The binder covers a patch of a bacterial nucleotidyltransferase domain-containing protein where strands and loops, bearing both acidic and hydrophobic side chains, run alongside helices that display arginines and a tryptophan. The binder, a 63-residue minibinder, meets this surface mainly with its first and third helices.

Target sequence: MNPKKIDLSQIINAILREVDAEKVILFGSRARGDNKPTSDLDLLVIEKGKFSKERSRWNETKKIRMALKDYKISKDILVFTEEEVNYWKDSINHIIPTCLEEGKVLYERS

Starting binder sequence: MSSTKVKKLIYRIRQVMREDPRENPEKGERLARIYERLLSGSSGSDELYRKIQRDLNALIDEN

This is the structural model for those sequences.
Amino acid sequence: MNPKKIDLSQIINAILREVDAEKVILFGSRARGDNKPTSDLDLLVIEKGKFSKERSRWNETKKIRMALKDYKISKDILVFTEEEVNYWKDSINHIIPTCLEEGKVLYERS
Amino acid sequence: MSSTKVKKLIYRIRQVMREDPRENPEKGERLARIYERLLSGSSGSDELYRKIQRDLNALIDEN
Repeated sequence: MNPKKIDLSQIINAILREVDAEKVILFGSRARGDNKPTSDLDLLVIEKGKFSKERSRWNETKKIRMALKDYKISKDILVFTEEEVNYWKDSINHIIPTCLEEGKVLYERS
Repeated sequence: MSSTKVKKLIYRIRQVMREDPRENPEKGERLARIYERLLSGSSGSDELYRKIQRDLNALIDEN
């Protein structure tokens, strides 16, 4: 059976069916353009509002990963709130500034 | 191993360990320090990166 090919618009639609995302950013080698076919799919999903027991970062991440399970590449899905992105954006050792510097916005709620 | 991979992996180790509903939060901090040394020092291999990545993903997928 052939693995499902990467189609970013289909990936975005799959994510939006599972979580209420404000923005989805591609980062890492695929955003920089130095990727190989086996490179990670690195996505930052930004949501509005705080996490809770009913909407935890863990469960949001799991839902996205399950929606993308048929893509047979390594996937790294980071889920942050807008408040957290704003808090970490100037922390040089955190992953958020890297995502914002090298990332490409694949989806932004209008 | 790129700086992006290292930063991402360290963040993910800490997130999974702190937020795993079955795990002690302090365990995650200890593991993150161990992995940071391995990835930043003399042994930041692609194989170690993939092993850790798979373990983190399995923790989420299975729980």

All structures and binding outcomes here come from computational prediction, not from measurement. Each candidate carries mutations in the binder and is compared with the template, the best design so far, which is initially the starting sequence.

## Candidate 1

Should Q53R be a priority when choosing binders to make? No, predicted binding falls. In helix 3, Q53 hydrogen-bonds to the target's D40, S74 and D76. Arginine forms a salt bridge with D40 and keeps S74, but gives up D76, while the binder's R50 loses its links to D40 and S74. The longer side chain may simply displace its neighbour.

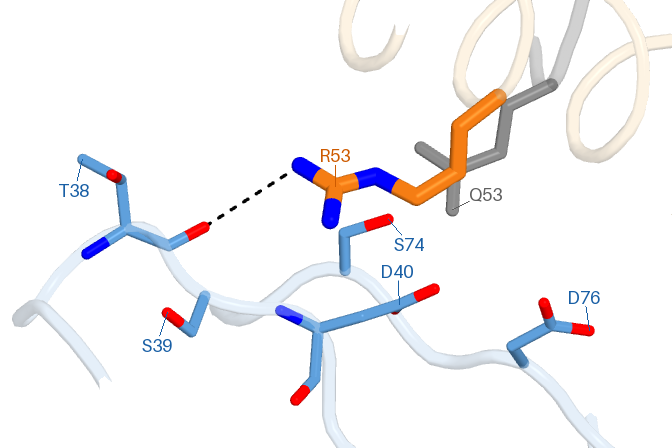
Q53R near the target's D40, S74 and D76, with the old side chain gray, the new one orange and target residues blue. The close-ups each come from a single predicted structure, whose polar contacts are dashed; some don't hold up in repeat predictions, and the text doesn't count them.

## Candidate 2

Is the N57H variant predicted to bind more strongly? No, it appears to bind far more weakly. N57, in helix 3, lies against the target's R65 and hydrogen-bonds to it. With histidine, the binder cannot be placed reliably, so the new contacts are unknown. A ring may fit poorly where the small amide sits.

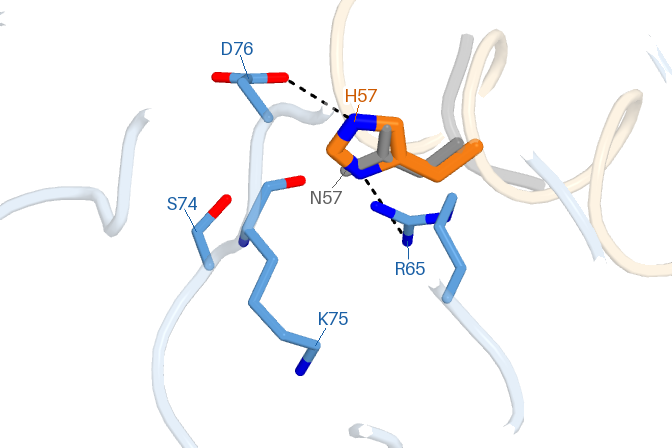
N57H with the target's R65, S74, K75 and D76.

## Candidate 3

Relative to the template, is K7V expected to bind more tightly or more loosely? Much more loosely. K7, in helix 1, hydrogen-bonds to the backbone of the target's I92 and touches N93 and I95. Valine, short and nonpolar, retains only I95. The binder's Y11 gains a bond to the target's N93 backbone but leaves L78 and F80, suggesting that lysine helps seat the helix.

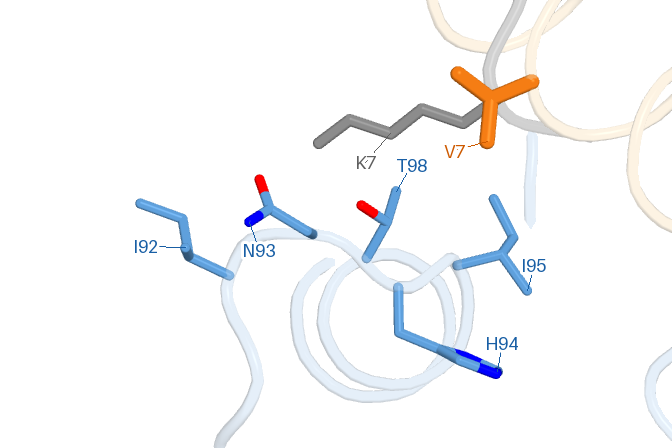
K7V beside the target's I92, N93 and I95.

## Candidate 4

Does N57I deserve priority? No, predicted binding drops sharply, and no dependable binding arrangement emerges. Isoleucine cannot reproduce asparagine's hydrogen bond to the target's R65, and its branched shape may also be awkward here.

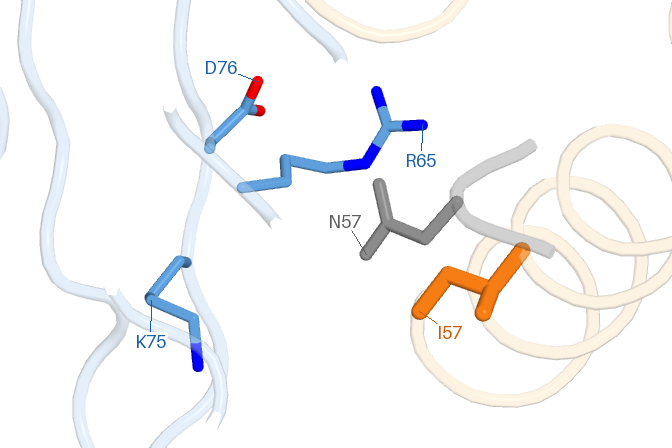
N57I with the target's R65, K75 and D76.

## Candidate 5

Is Y49W predicted to strengthen binding? No, it appears to weaken it greatly. From helix 3, Y49 hydrogen-bonds to the target's D40 and D76. The variant's placement is uncertain, but tryptophan is bulkier and lacks the hydroxyl that probably suits this acidic pair.

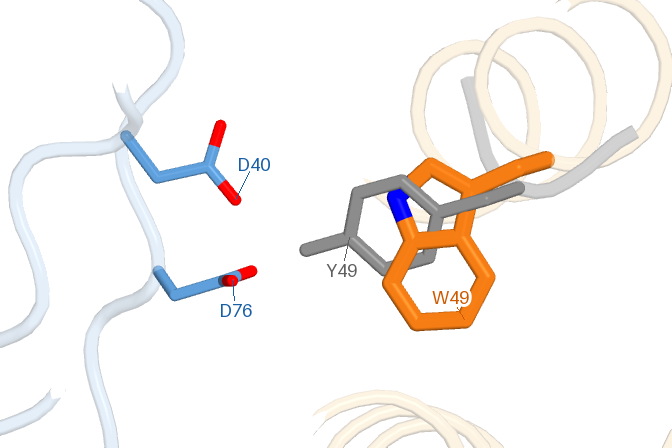
Y49W next to the target's D40 and D76.

## Candidate 6

Is Y11E modelled as a tighter or a looser binder? Far looser, with no trustworthy position on the target. Y11, in helix 1, nestles among the target's L78, F80, H94 and I95. Glutamate removes the aromatic ring and brings charge to a largely hydrophobic patch, which is likely costly.

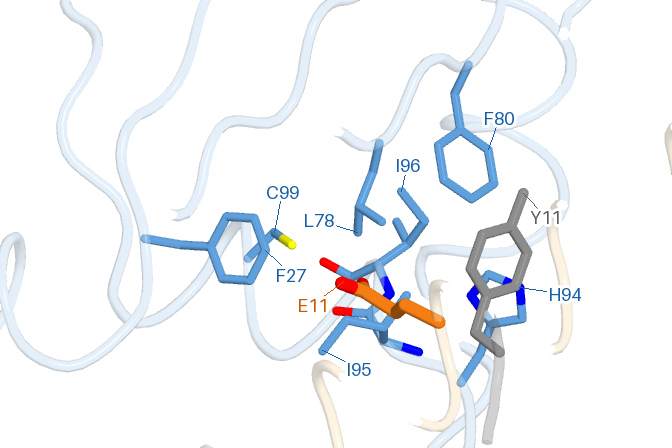
Y11E overlaid on the template's pose, near the target's L78, F80, H94 and I95.

## Candidate 7

Should E19F+D20V move up the list to make? No, predicted binding falls steeply. E19, late in helix 1, forms a salt bridge with the target's R57, which phenylalanine trades for contact with S56 and W58. In the following loop, valine touches the target's W58 as D20 does. The binder shifts, and its T4 and K7 lose contacts. The missing salt bridge may matter, but neither mutation is tested alone.

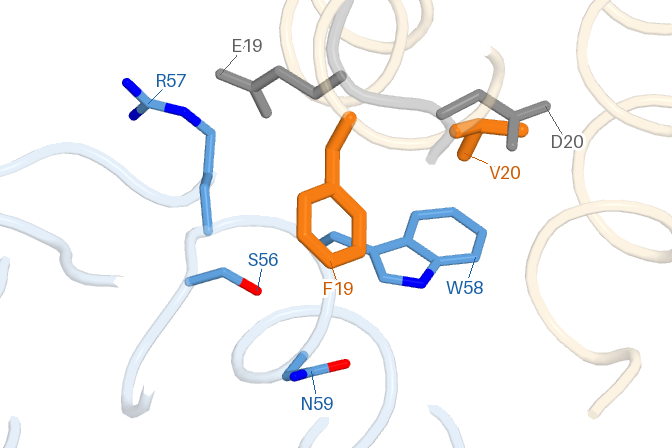
E19F+D20V beside the target's S56, R57 and W58.

## Candidate 8

Is Q15M+K27R predicted to bind more strongly? Yes, it appears to, and it becomes the template. In helix 1, Q15 touches the target's R57, whereas methionine reaches both R57 and W58, plausibly because a flexible, nonpolar chain suits the tryptophan ring. The binder's position 27, in helix 2, makes no lasting target contact as either residue. Methionine is the likelier contributor, though the two are never separated.

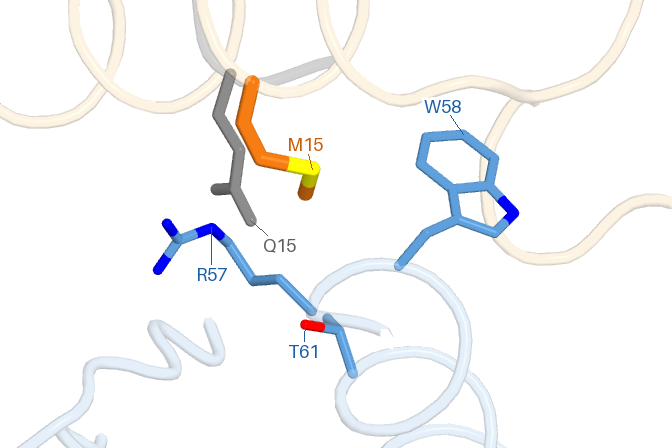
Q15M with the target's R57, W58 and T61.

## Candidate 9

Against the new template, is K7E+N57E expected to be tighter or looser? Much looser, and its placement is unresolved. Glutamate cannot donate K7's hydrogen bond to the target's I92 backbone. At binder position 57 it might pair with the target's R65, but it also brings negative charge near D76. Either mutation could be responsible.

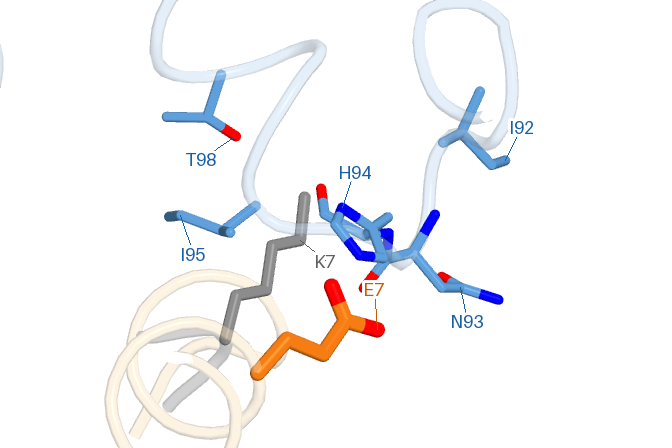
K7E overlaid on the template's pose, near the target's I92, N93 and I95.

## Candidate 10

Is R12Q+Q53K worth prioritizing? No, predicted binding declines greatly. R12, in helix 1, forms a salt bridge with the target's D76, despite lying near the like-charged R65. Glutamine only grazes K75 and D76. Lysine at binder position 53 forms salt bridges with the target's D40 and D76 and keeps the S74 bond, yet the binder's Y11 leaves I95 and M15 leaves R57. Relocating the positive charge may unsettle helix 1.

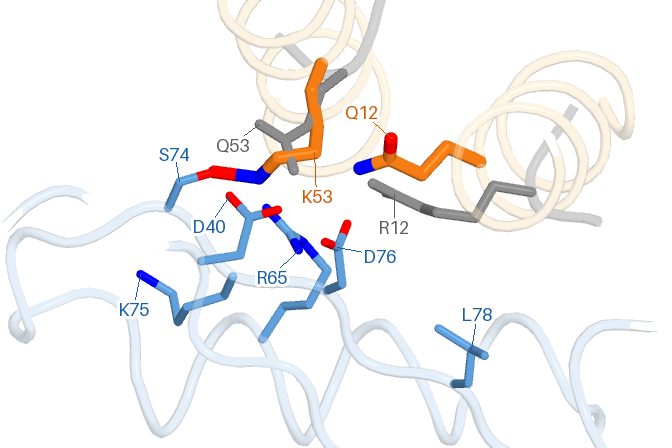
R12Q+Q53K among the target's D40, R65, S74, K75 and D76.

## Candidate 11

Is D20E+N57E predicted to hold the target more firmly? No, it appears far weaker and yields no reliable complex. Both mutations lengthen a side chain, where D20 meets the target's W58 and where N57 meets its R65. N57E also appears in candidate 9, which makes it a suspect without isolating it.

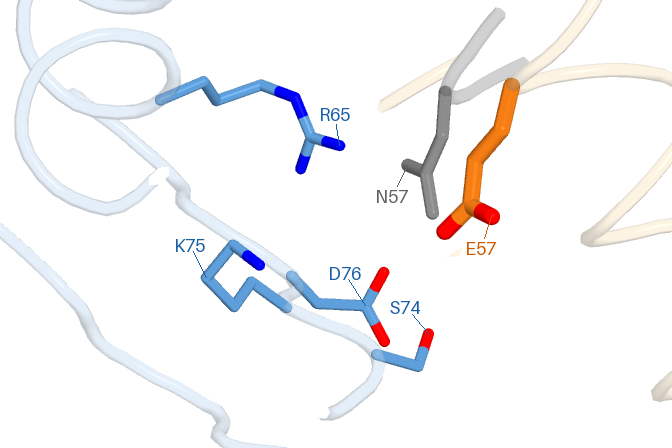
N57E overlaid on the template's pose, near the target's R65, K75 and D76.

## Candidate 12

Does N63Y give tighter or looser predicted binding? Tighter, and it joins Q15M+K27R in the template. N63, the binder's last residue, only brushes the target's K62. With tyrosine, a backbone hydrogen bond to K62 appears, although the binder's I60 loses contact with the target's R65. The tail may be better anchored, but the contacts reveal no direct role for the ring.

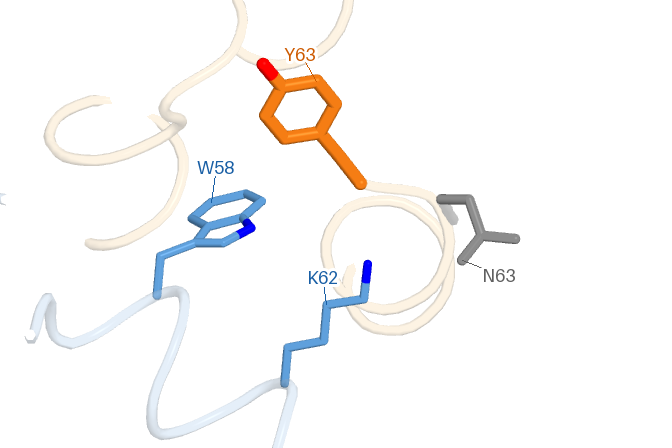
N63Y with the target's W58 and K62.

## Candidate 13

Should V16Q+N57H be made ahead of the template? No, predicted binding is far lower, and the binder's position is unclear. V16, in helix 1, rests against the target's W58, which polar glutamine may suit less well. N57H, opposite the target's R65, is harmful alone in candidate 2 and could account for the result.

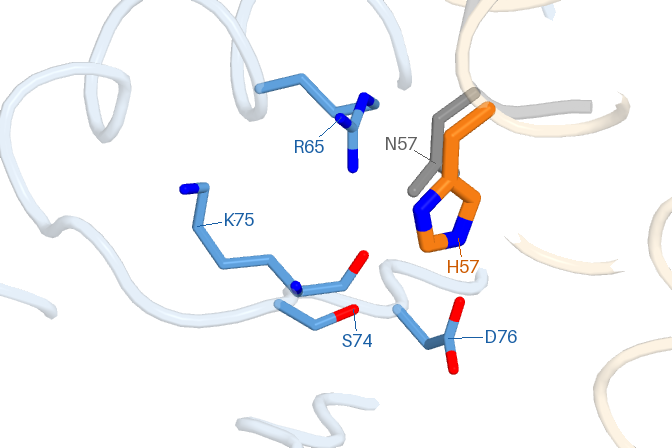
N57H overlaid on the template's pose, near the target's R65, K75 and D76.

## Candidate 14

Is P21L predicted to improve binding? No, it appears much weaker, with no credible docking arrangement. P21 meets the target's W58 from the loop after helix 1. Leucine is also nonpolar, so the loss may reflect proline's compact shape or its ability to stiffen the loop.

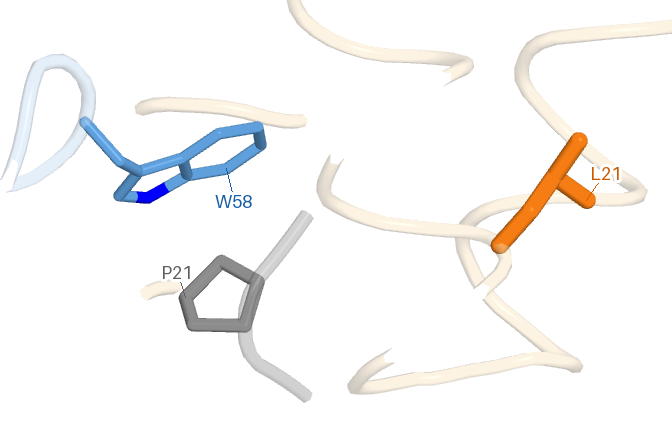
P21L beside the target's W58.

## Candidate 15

Is V16Q+Q53R expected to bind more tightly or more loosely? Far more loosely. Glutamine keeps valine's contact with the target's W58, adds a backbone hydrogen bond there and touches R57. Arginine replaces Q53's hydrogen bonds to the target's D40 and D76 with salt bridges. However, the binder's K7 loses its bond to I92 and Y11 leaves L78, so local gains may come at the expense of overall fit.

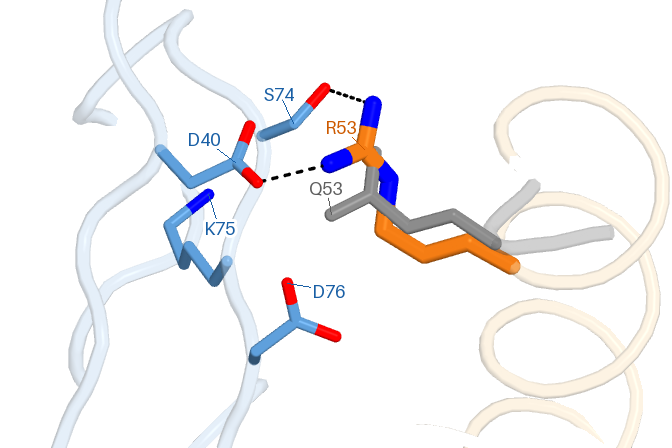
Q53R with the target's D40, S74, K75 and D76.

## Candidate 16

Does N57H alone merit priority on the present template? No, predicted binding falls a long way. Histidine keeps asparagine's contact with the target's R65 and adds a hydrogen bond to the K75 backbone, but the binder's Y49 loses close contact with D40 and T4 leaves T98. Since N57 has no hydrogen bond to R65 in this template, shape seems a better explanation than the loss of that bond.

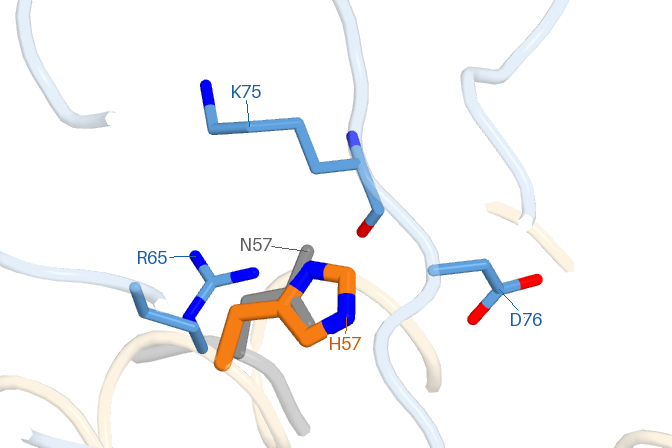
N57H near the target's R65, K75 and D76.

## Candidate 17

Is E23Y predicted to bind more strongly? No, it appears to bind far more weakly. This binder loop position makes no persistent target contact as glutamate or tyrosine, so the contacts do not explain the result.

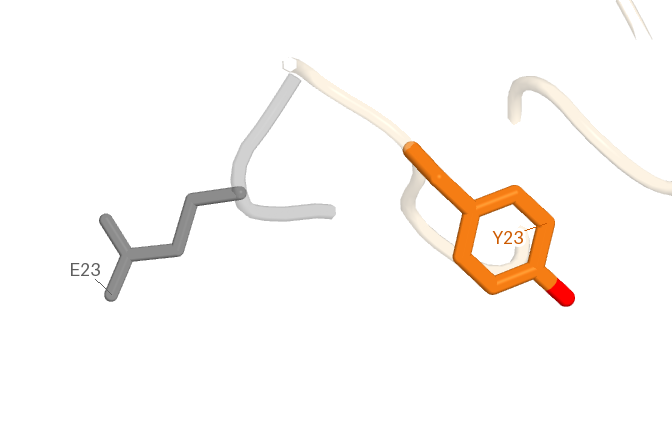
E23Y, with the old binder overlaid on the new pose and no target residue close enough to draw.

## What the predictions favor

The best design overall is candidate 12, carrying Q15M+K27R+N63Y. Its modelled interface is confident, and it is predicted to bind far better than the starting binder.

Final binder sequence: MSSTKVKKLIYRIRMVMREDPRENPERGERLARIYERLLSGSSGSDELYRKIQRDLNALIDEY

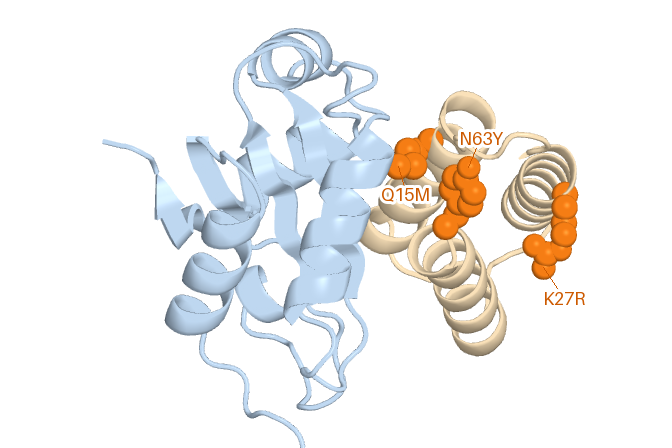
The final complex, with the target pale blue, the binder pale orange and the changed side chains as orange spheres.

At the target's acidic D40, D42 and D76, the predictions favor positive charge from the binder's K8, R12 and R50, together with neutral hydrogen bonding from Y49 and Q53. The target's L78, F80 and I95 suit the aromatic Y11, while its I92 backbone suits a long donor such as K7.

Around the target's R57 and W58, the favored arrangement combines the binder's nonpolar M15, V16 and P21 with acidic E19 and D20. The target's R65 is met by the small, polar N57 and acidic D61, and its K62 by I60 and Y63. Several of these preferences rest only on modelled contacts or paired mutations.

The predictions argue against bulkier residues at binder positions 49 and 57, positive charge at 53, negative charge at 11, a short side chain at 7, leucine at 21 and tyrosine at 23. Above all, they discourage adding a salt bridge or hydrogen bond where it costs established contacts elsewhere on the interface.